# Mutations in a nanobody designed against tubulin-specific chaperone A

Target, tubulin-specific chaperone A from Oomycota: MAERQFKIKVGTLRRCVMHWFVVAISTAYTVVFRVKKDLEYYAKEHAAQQDKIAKMRADGKDEHDIRKQEEVLVETETMLPDCQSRLKEAATDVSNFIKAHRDEVESLEIFKEAQELLTAIPTPHQ

Starting nanobody (VHH): QVQLQESGGGLVQAGGSLRLSCAASGSTSGILSMGWYRQAPGKQREFVAISILGVTAYAGSVKGRFTISRDNAKNTVYLQMNSLEPEDTAVYYCNVYRGGTSYWGQGTQVTVSA

Modelled complex:
Amino acid sequence: MAERQFKIKVGTLRRCVMHWFVVAISTAYTVVFRVKKDLEYYAKEHAAQQDKIAKMRADGKDEHDIRKQEEVLVETETMLPDCQSRLKEAATDVSNFIKAHRDEVESLEIFKEAQELLTAIPTPHQ
Amino acid sequence: QVQLQESGGGLVQAGGSLRLSCAASGSTSGILSMGWYRQAPGKQREFVAISILGVTAYAGSVKGRFTISRDNAKNTVYLQMNSLEPEDTAVYYCNVYRGGTSYWGQGTQVTVSA
């Protein structure tokens, strides 16, 4: 009787701990994924604006119109450092979580996706 | 101010690979981004790839086949082009953004034969 109650409590505790690991790594993965997508979007927008400005200058477009597009370019580049800092923090959190809890998370399906996502994030050279 | 020297273009058969390089010289401190664009005959120039603050992004048509990388010590950007298709035939231009100004190279021809 006491042994059976103990085994039930251990099983309940194990399921709660596993749920916490699933939620924790999934949440951290989602943050990395979303920030990485935002950065890719802003990088593409910056590139598109550079090309648009270059074309406008080659076509002799009005300087006022060109300056308006340069303001968009500046807005895009001011958003990038914040997003890059958020990406670095989120990627570090995922990496540290995996390192600390490898035995608990290694069997989870999201573990492979998290590892692959981390390898797709370039290391800053600063 | 910033001078760009592209290299690595040429003729290659479909399915082949090429690696483009672009070295920046002159006033190169503070380069924010380096990237690649292309212009096929009779078409407008289009974005290919960019590296900005360590983030890379690609045009949909080249994602998974092309890889951009930078060597910041050499102020050089590379474009590794794999699984080339005839539709990739174009003049490829290097681009650098620094201090609010974009700089553009003269281009290098890439021709992919069927």
């Amino acid at each position: 009787m006491a042994e059976r109650q103990f085994k039930i409590k251990v099983g309940t505790l194990r399921r709660c701990v596993m749920h916490w690991f699933v939620v924790a790594i999934s949440t951290a993965y989602t943050v990395v994924f979303r920030v990485k997508k935002d950065l890719e979007y802003y990088a593409k927008e910056h590139a598109a604006q550079q090309d648009k400005i270059a074309k406008m200058r080659a076509d002799g477009k009005d300087e006022h119109d060109i300056r308006k597009q340069e303001e968009v370019l500046v807005e895009t580049e001011t958003m990038l450092p914040d997003c890059q800092s958020r990406l670095k923090e989120a990627a570090t959190d995922v990496s540290n979580f995996i390192k600390a809890h490898r035995d608990e998370v290694e069997s989870l399906e999201i573990f492979k996706e998290a590892q692959e996502l981390l390898t797709a994030i370039p290391t800053p050279h600063q | 101010q910033v001078q760009l020297q592209e290299s690595g273009g040429g003729l290659v058969q479909a399915g082949g690979s090429l690696r483009l390089s672009c070295a920046a010289s002159g006033s190169t401190s503070g380069i924010l981004s380096m990237g690649w664009y292309r212009q096929a005959p009779g078409k407008q120039r289009e974005f290919v790839a960019i590296s900005i603050l360590g983030v890379t992004a690609y045009a949909g048509s080249v994602k998974g086949r092309f890889t951009i990388s930078r060597d910041n010590a050499k102020n050089t950007v590379y474009l590794q082009m794999n699984s080339l298709e005839p539709e990739d035939t174009a003049v490829y231009y290097c681009n650098v953004y620094r201090g609010g100004t974009s700089y553009w190279g003269q281009g290098t021809q890439v021709t992919v034969s069927a």

The site is a largely helical surface spanning target L39 to D59 and L73 to Q84, beside the C-terminal loop. In the starting design, the binder's CDR2 meets a mostly nonpolar patch around target L39, A43, A47, L80 and P81. CDR1 and CDR3 engage target Q50 and E77, and the framework reaches target D51. Numbering is sequential along each chain and follows no antibody scheme. All structures and binding outcomes here are computed predictions, with no measurements behind them.

Each variant is made from the best design so far, the incumbent, and compared with it.

1. S102N is predicted to be strongly deleterious. In the starting design, this CDR3 serine hydrogen-bonds to target Q50. Asparagine can also form hydrogen bonds, but the variant has no reliably modelled binding mode, so its contacts cannot explain the loss. The starting design remains the incumbent.

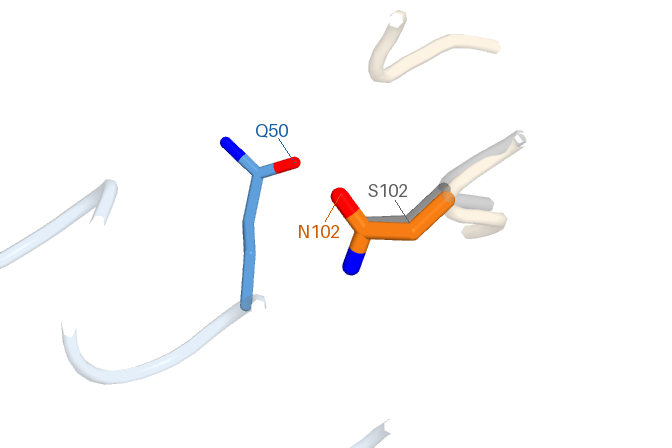
S102N laid onto the earlier design's pose near target Q50, with the old side chain gray, the new one orange and the target blue. Each close-up shows one of several predicted models, with close polar atoms joined by dashes; the text counts only contacts that most of the models share.

2. I52V is expected to hurt considerably and is dropped. Binder I52, in CDR2, rests against target A43, H46 and L80. Valine is one carbon smaller and may fill that space less well in this particular background, although the variant's placement is too uncertain to confirm it.

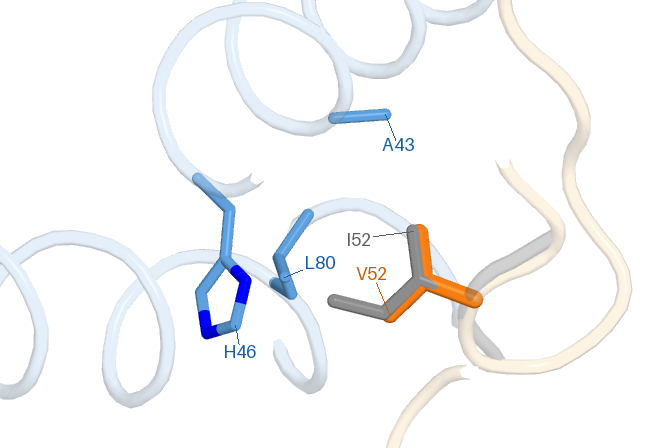
I52V laid onto the earlier design's pose, with target A43, H46 and L80.

3. For L32D, the prediction is strongly deleterious. The CDR1 leucine lies against target E77, and no dependable complex emerges with aspartate. A plausible cause is that the mutation removes nonpolar surface while bringing one negative charge close to another. The incumbent stands.

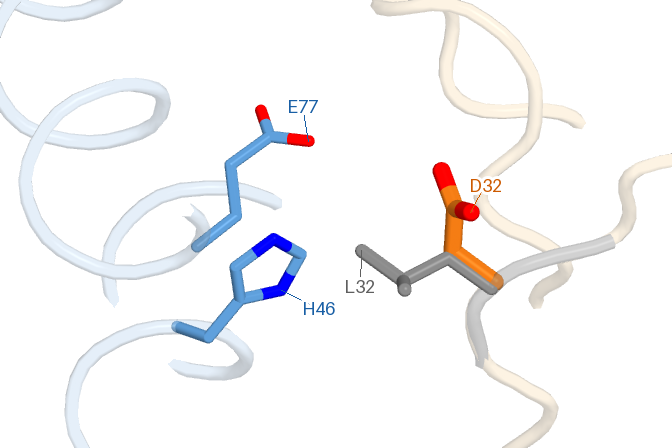
L32D superimposed on the earlier design's pose, beside target H46 and E77.

4. I52V+L53A+G99Q is expected to hurt badly and is discarded. Binder I52 and L53 together cover target A43, H46, L80 and P81, and the backbone of binder L53 hydrogen-bonds to target Q84. G99, in CDR3, has no stable partner. Shrinking adjacent CDR2 side chains may weaken hydrophobic packing, but the new pose is unresolved and the mutations' shares are unknown.

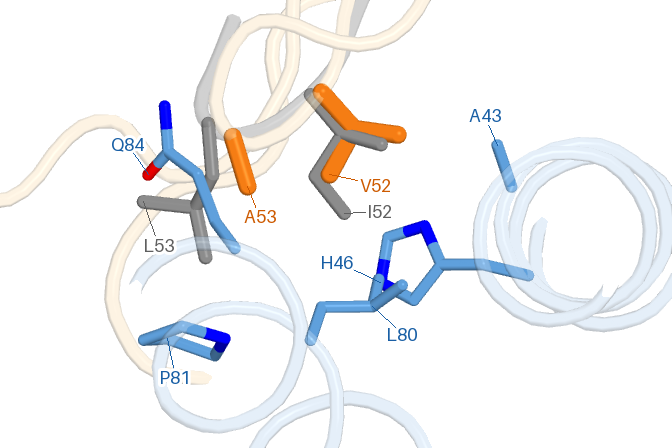
L53A and I52V, with target A43, H46, L80, P81 and Q84.

5. V55Y is predicted to be highly deleterious. The CDR2 valine makes a hydrophobic contact with target L39, whereas the tyrosine variant cannot be placed with confidence. Its much larger ring may not fit the space available. Valine is retained.

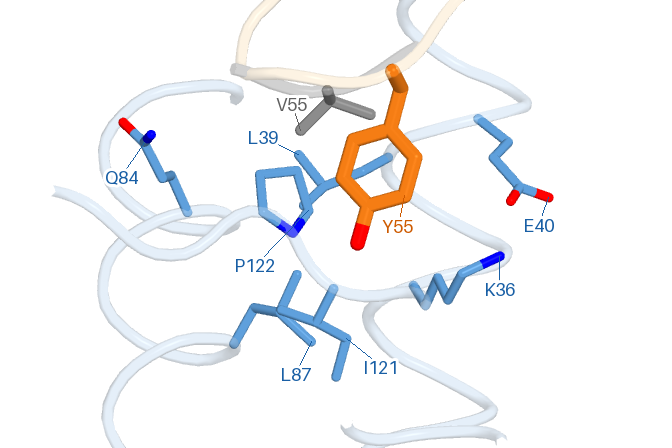
V55Y among target residues including L39, E40, Q84 and P122.

6. A57N is expected to hurt substantially and is not kept. Binder A57, in CDR2, touches target K44, and the variant lacks a well-defined pose. A polar amide is costly to bury without hydrogen-bond partners, which may be the difficulty here.

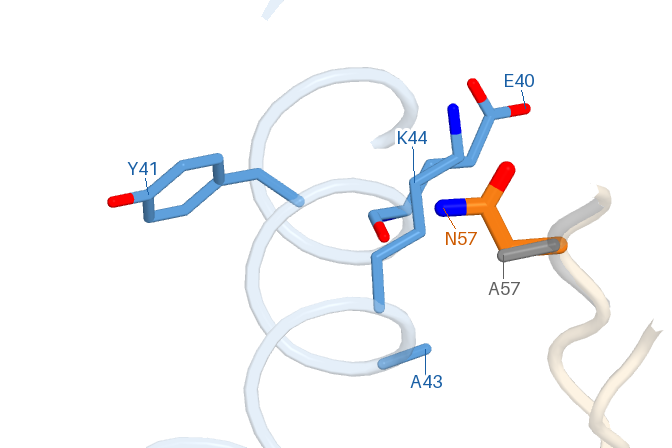
A57N laid onto the earlier design's pose, with target E40, Y41, A43 and K44.

7. L32I+A57F+S102N is predicted to be beneficial and becomes the incumbent. Binder I32 keeps the contact with target E77 and adds P81. Binder F57 spreads across target A43, K44 and A47, where alanine reached only K44; small alanines and a lysine's aliphatic stem offer a suitable bed for a ring. Binder N102 preserves the hydrogen bond to target Q50. The pose also shifts: binder I52 gains target A47 and binder V55 gains target A43 and P122, while framework Y37 loses its hold on target A47 and D51, and framework R45 its salt bridge to D51. Broader nonpolar packing plausibly outweighs these losses, but no single mutation can be credited. S102N was deleterious alone, so its effect is either offset or altered in this setting.

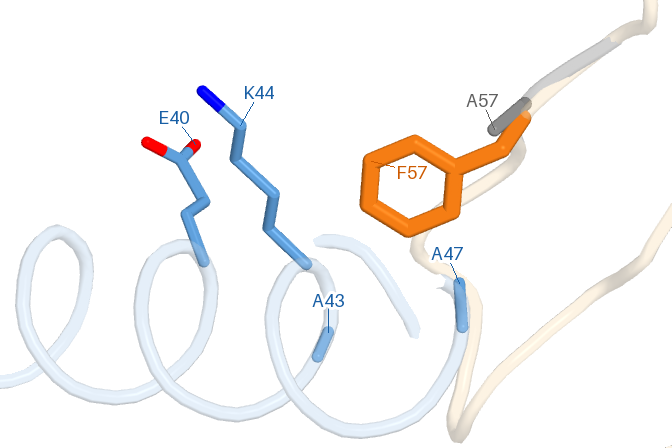
A57F with the old binder laid onto the new pose, showing target E40, A43, K44 and A47.

8. The prediction for S33T+L53Y+G99N is strongly deleterious, and the incumbent is unchanged. Beforehand, binder S33 in CDR1 grazes target H46 and Q50, binder L53 sits against target L80 and Q84, and the backbone of binder G99 hydrogen-bonds to target E77. Every replacement adds bulk, so crowding is possible, but without a trustworthy model of the complex the cause cannot be located.

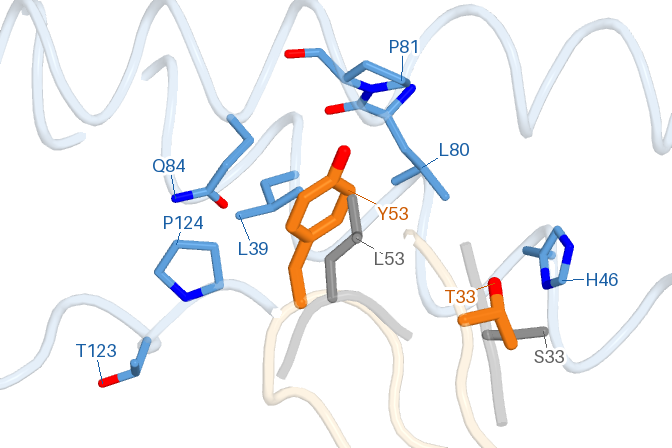
L53Y and S33T, with target residues including H46, L80, P81 and Q84.

9. V55L is expected to hurt severely and is rejected. Binder V55 now nestles among target L39, A43 and P122, and with leucine no convincing pose is found. Since both leucine and tyrosine fare poorly, this position seems to need valine's compact, β-branched shape as well as its hydrophobicity.

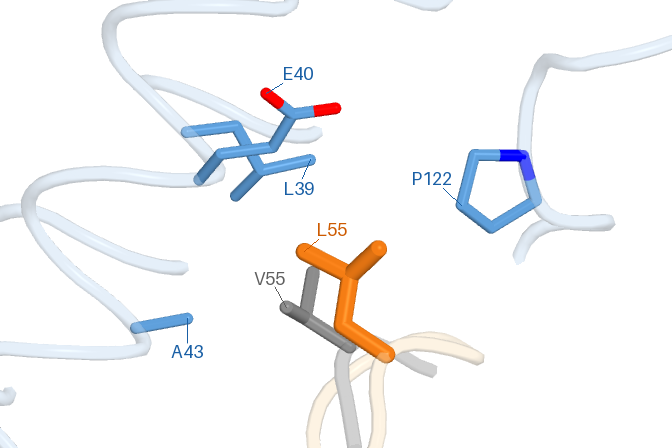
V55L beside target L39, E40, A43 and P122.

10. L53T is predicted to be strongly deleterious. The binder's leucine contacts target L80 and Q84. Threonine is shorter and more polar, and would probably cover target L80 less well, though the variant's own contacts cannot be established. Leucine stays.

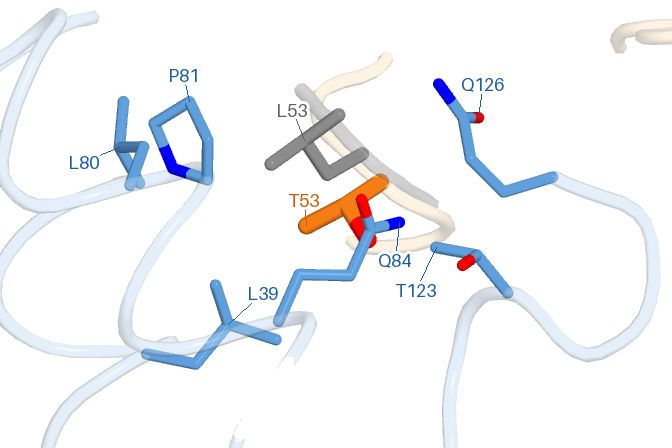
L53T laid onto the earlier design's pose, with target residues including L80, P81 and Q84.

11. G99R is expected to help and is carried forward. This CDR3 position hydrogen-bonds to target E77 through its backbone both before and after, and framework Q44 gains a hydrogen bond to the backbone of target A58. A positive charge near the glutamate may be favorable, or replacing glycine may steady the loop. No salt bridge is seen, however, and the local contacts do not explain the gain.

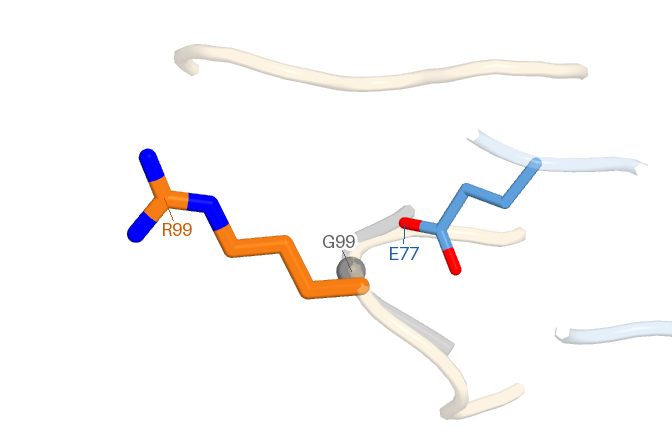
G99R beside target E77.

12. With L53G+G54V+F57A, the predicted effect is highly deleterious, and the incumbent is retained. The mutations strip away the binder side chains that cover target L80, P81 and Q84 (from position 53) and target A43, K44 and A47 (from position 57). They also add bulk where binder G54 skims target P122 and P124. Lost CDR2 packing is a likely contributor, but the pose is indeterminate and the effects cannot be separated.

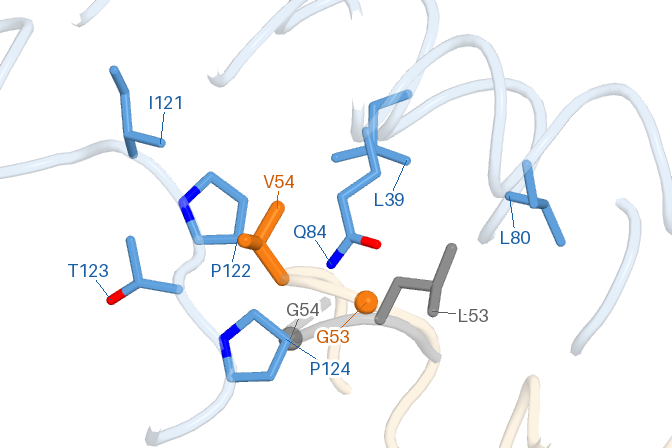
L53G and G54V laid onto the earlier design's pose, with target residues including L80, Q84, P122 and P124.

13. I52V is predicted to be beneficial in the current background and joins the incumbent. Valine keeps the contacts with target A43, H46 and L80 and gives up that with A47. The same mutation was strongly deleterious in variant 2. With the pose shifted and binder F57 covering target A47, a smaller side chain may now fit more comfortably, although the contacts alone do not show why.

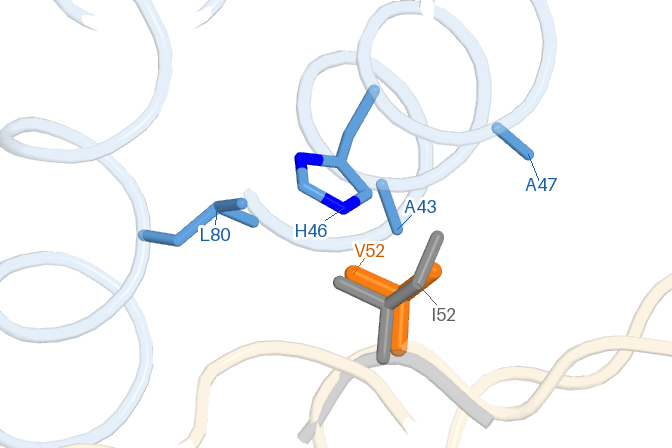
I52V with target A43, H46, A47 and L80.

14. Y97L is expected to hurt greatly and is not adopted. The CDR3 tyrosine lies across target H46, Q50, L73 and E77 and hydrogen-bonds to E77. Leucine retains only target H46 and L73, and a new hydrogen bond from binder N95 to target Q50 does not compensate. The position appears to need the ring's breadth, the hydroxyl's bond to the glutamate, or both.

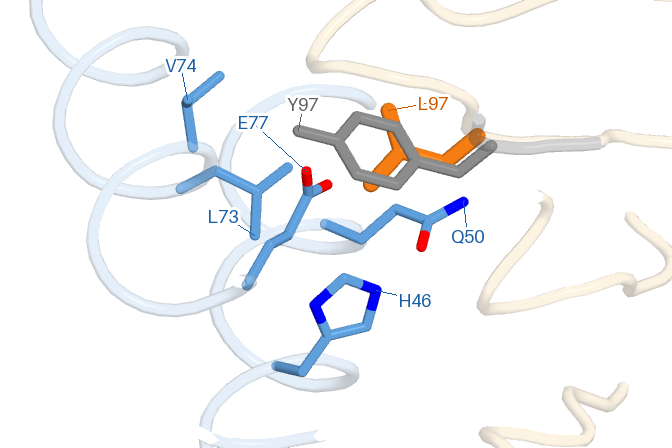
Y97L with target H46, Q50, L73, V74 and E77.

15. L53V+G54A+F57L is predicted to be deleterious and is set aside. Binder V53 still meets target L80 and Q84. Binder A54 makes fuller contact than glycine with target P122 and T123 and adds a backbone hydrogen bond to target Q84. Binder L57, however, keeps target K44 while losing A43 and A47, and framework Q44 no longer packs against target A58. Reduced coverage at position 57 is a reasonable explanation, though this variant does not isolate it.

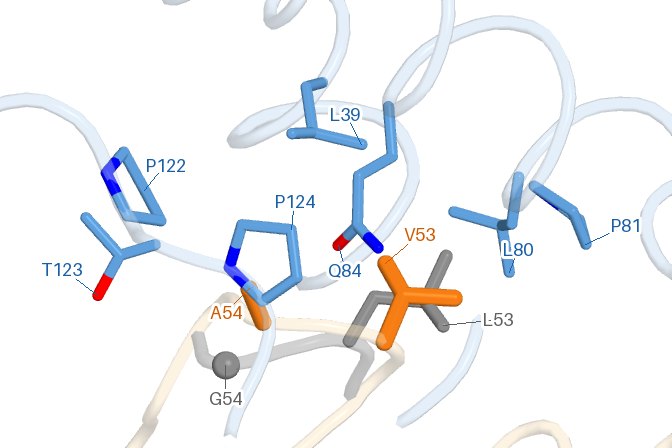
L53V and G54A, with target residues including L80, Q84, P122 and T123.

16. F57N+R99G+N102S is expected to hurt markedly, leaving the incumbent in place. Binder N57 has none of phenylalanine's stable contacts, G99 only brushes target E77 where arginine's backbone bonded to it, and binder S102 loses the bond to target Q50. Binder S33 switches its hydrogen bond from target H46 to Q50, while binder I32 and V52 lose target P81 and H46, respectively. The loosening spans all three CDRs and cannot be assigned to one mutation.

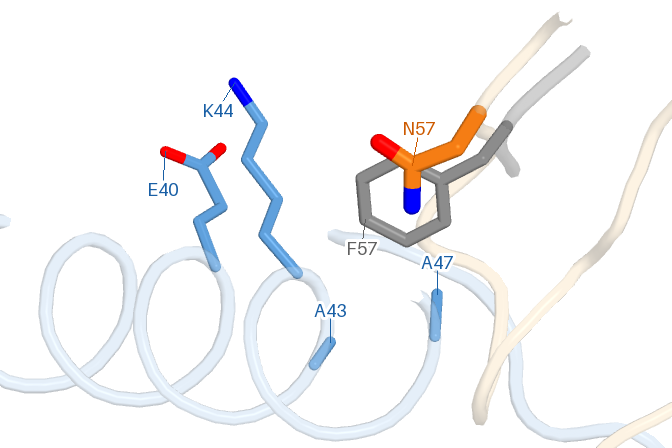
F57N with target E40, A43, K44 and A47.

The best design overall is variant 13, which carries L32I+I52V+A57F+G99R+S102N. It is predicted to be far better than the starting nanobody, and its interface is modelled with confidence.

Final sequence: QVQLQESGGGLVQAGGSLRLSCAASGSTSGIISMGWYRQAPGKQREFVAISVLGVTFYAGSVKGRFTISRDNAKNTVYLQMNSLEPEDTAVYYCNVYRRGTNYWGQGTQVTVSA

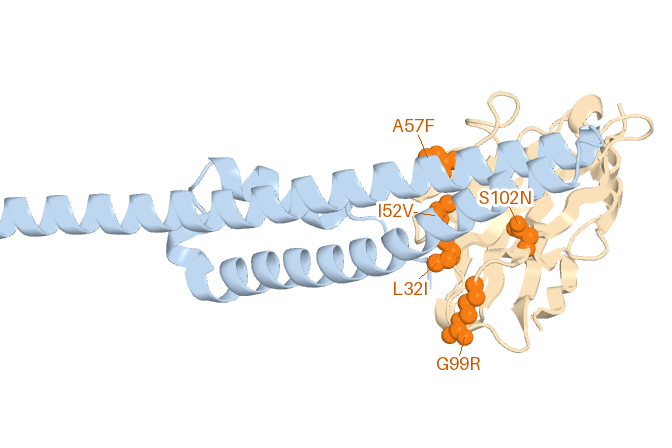
The final complex, with the target pale blue, the binder pale orange and the side chains that differ from the start as orange spheres.

Against this target, the predictions favor a closely fitted hydrophobic CDR2. They prefer phenylalanine at binder position 57 over target A43, K44 and A47, leucine at 53 against target L80 and Q84, and a compact valine at 55 among target L39, A43 and P122. Binder position 52 takes a β-branched aliphatic residue against target A43, H46 and L80, with isoleucine preferred in the starting background and valine in the later one.

Around target H46, Q50 and E77, the favored design combines packing with hydrogen bonds. Binder Y97 supplies a broad ring and a bond to target E77, which the backbones of binder R99 and G100 also engage. Binder I32 adds nonpolar packing, while the small polar S33 and N102 bond to target H46 and Q50, respectively. At the margins, framework Y37 and Q44 meet target A54, A58 and D59, and framework R70 and N72 meet the target's C-terminal loop, although no variant tests these positions.

The predictions disfavor larger residues at binder position 55, aspartate at 32, threonine at 53, asparagine at 57 and leucine in place of tyrosine at 97. They also favor judging a mutation in its current background, because its effect can reverse once its neighbors and the pose have changed.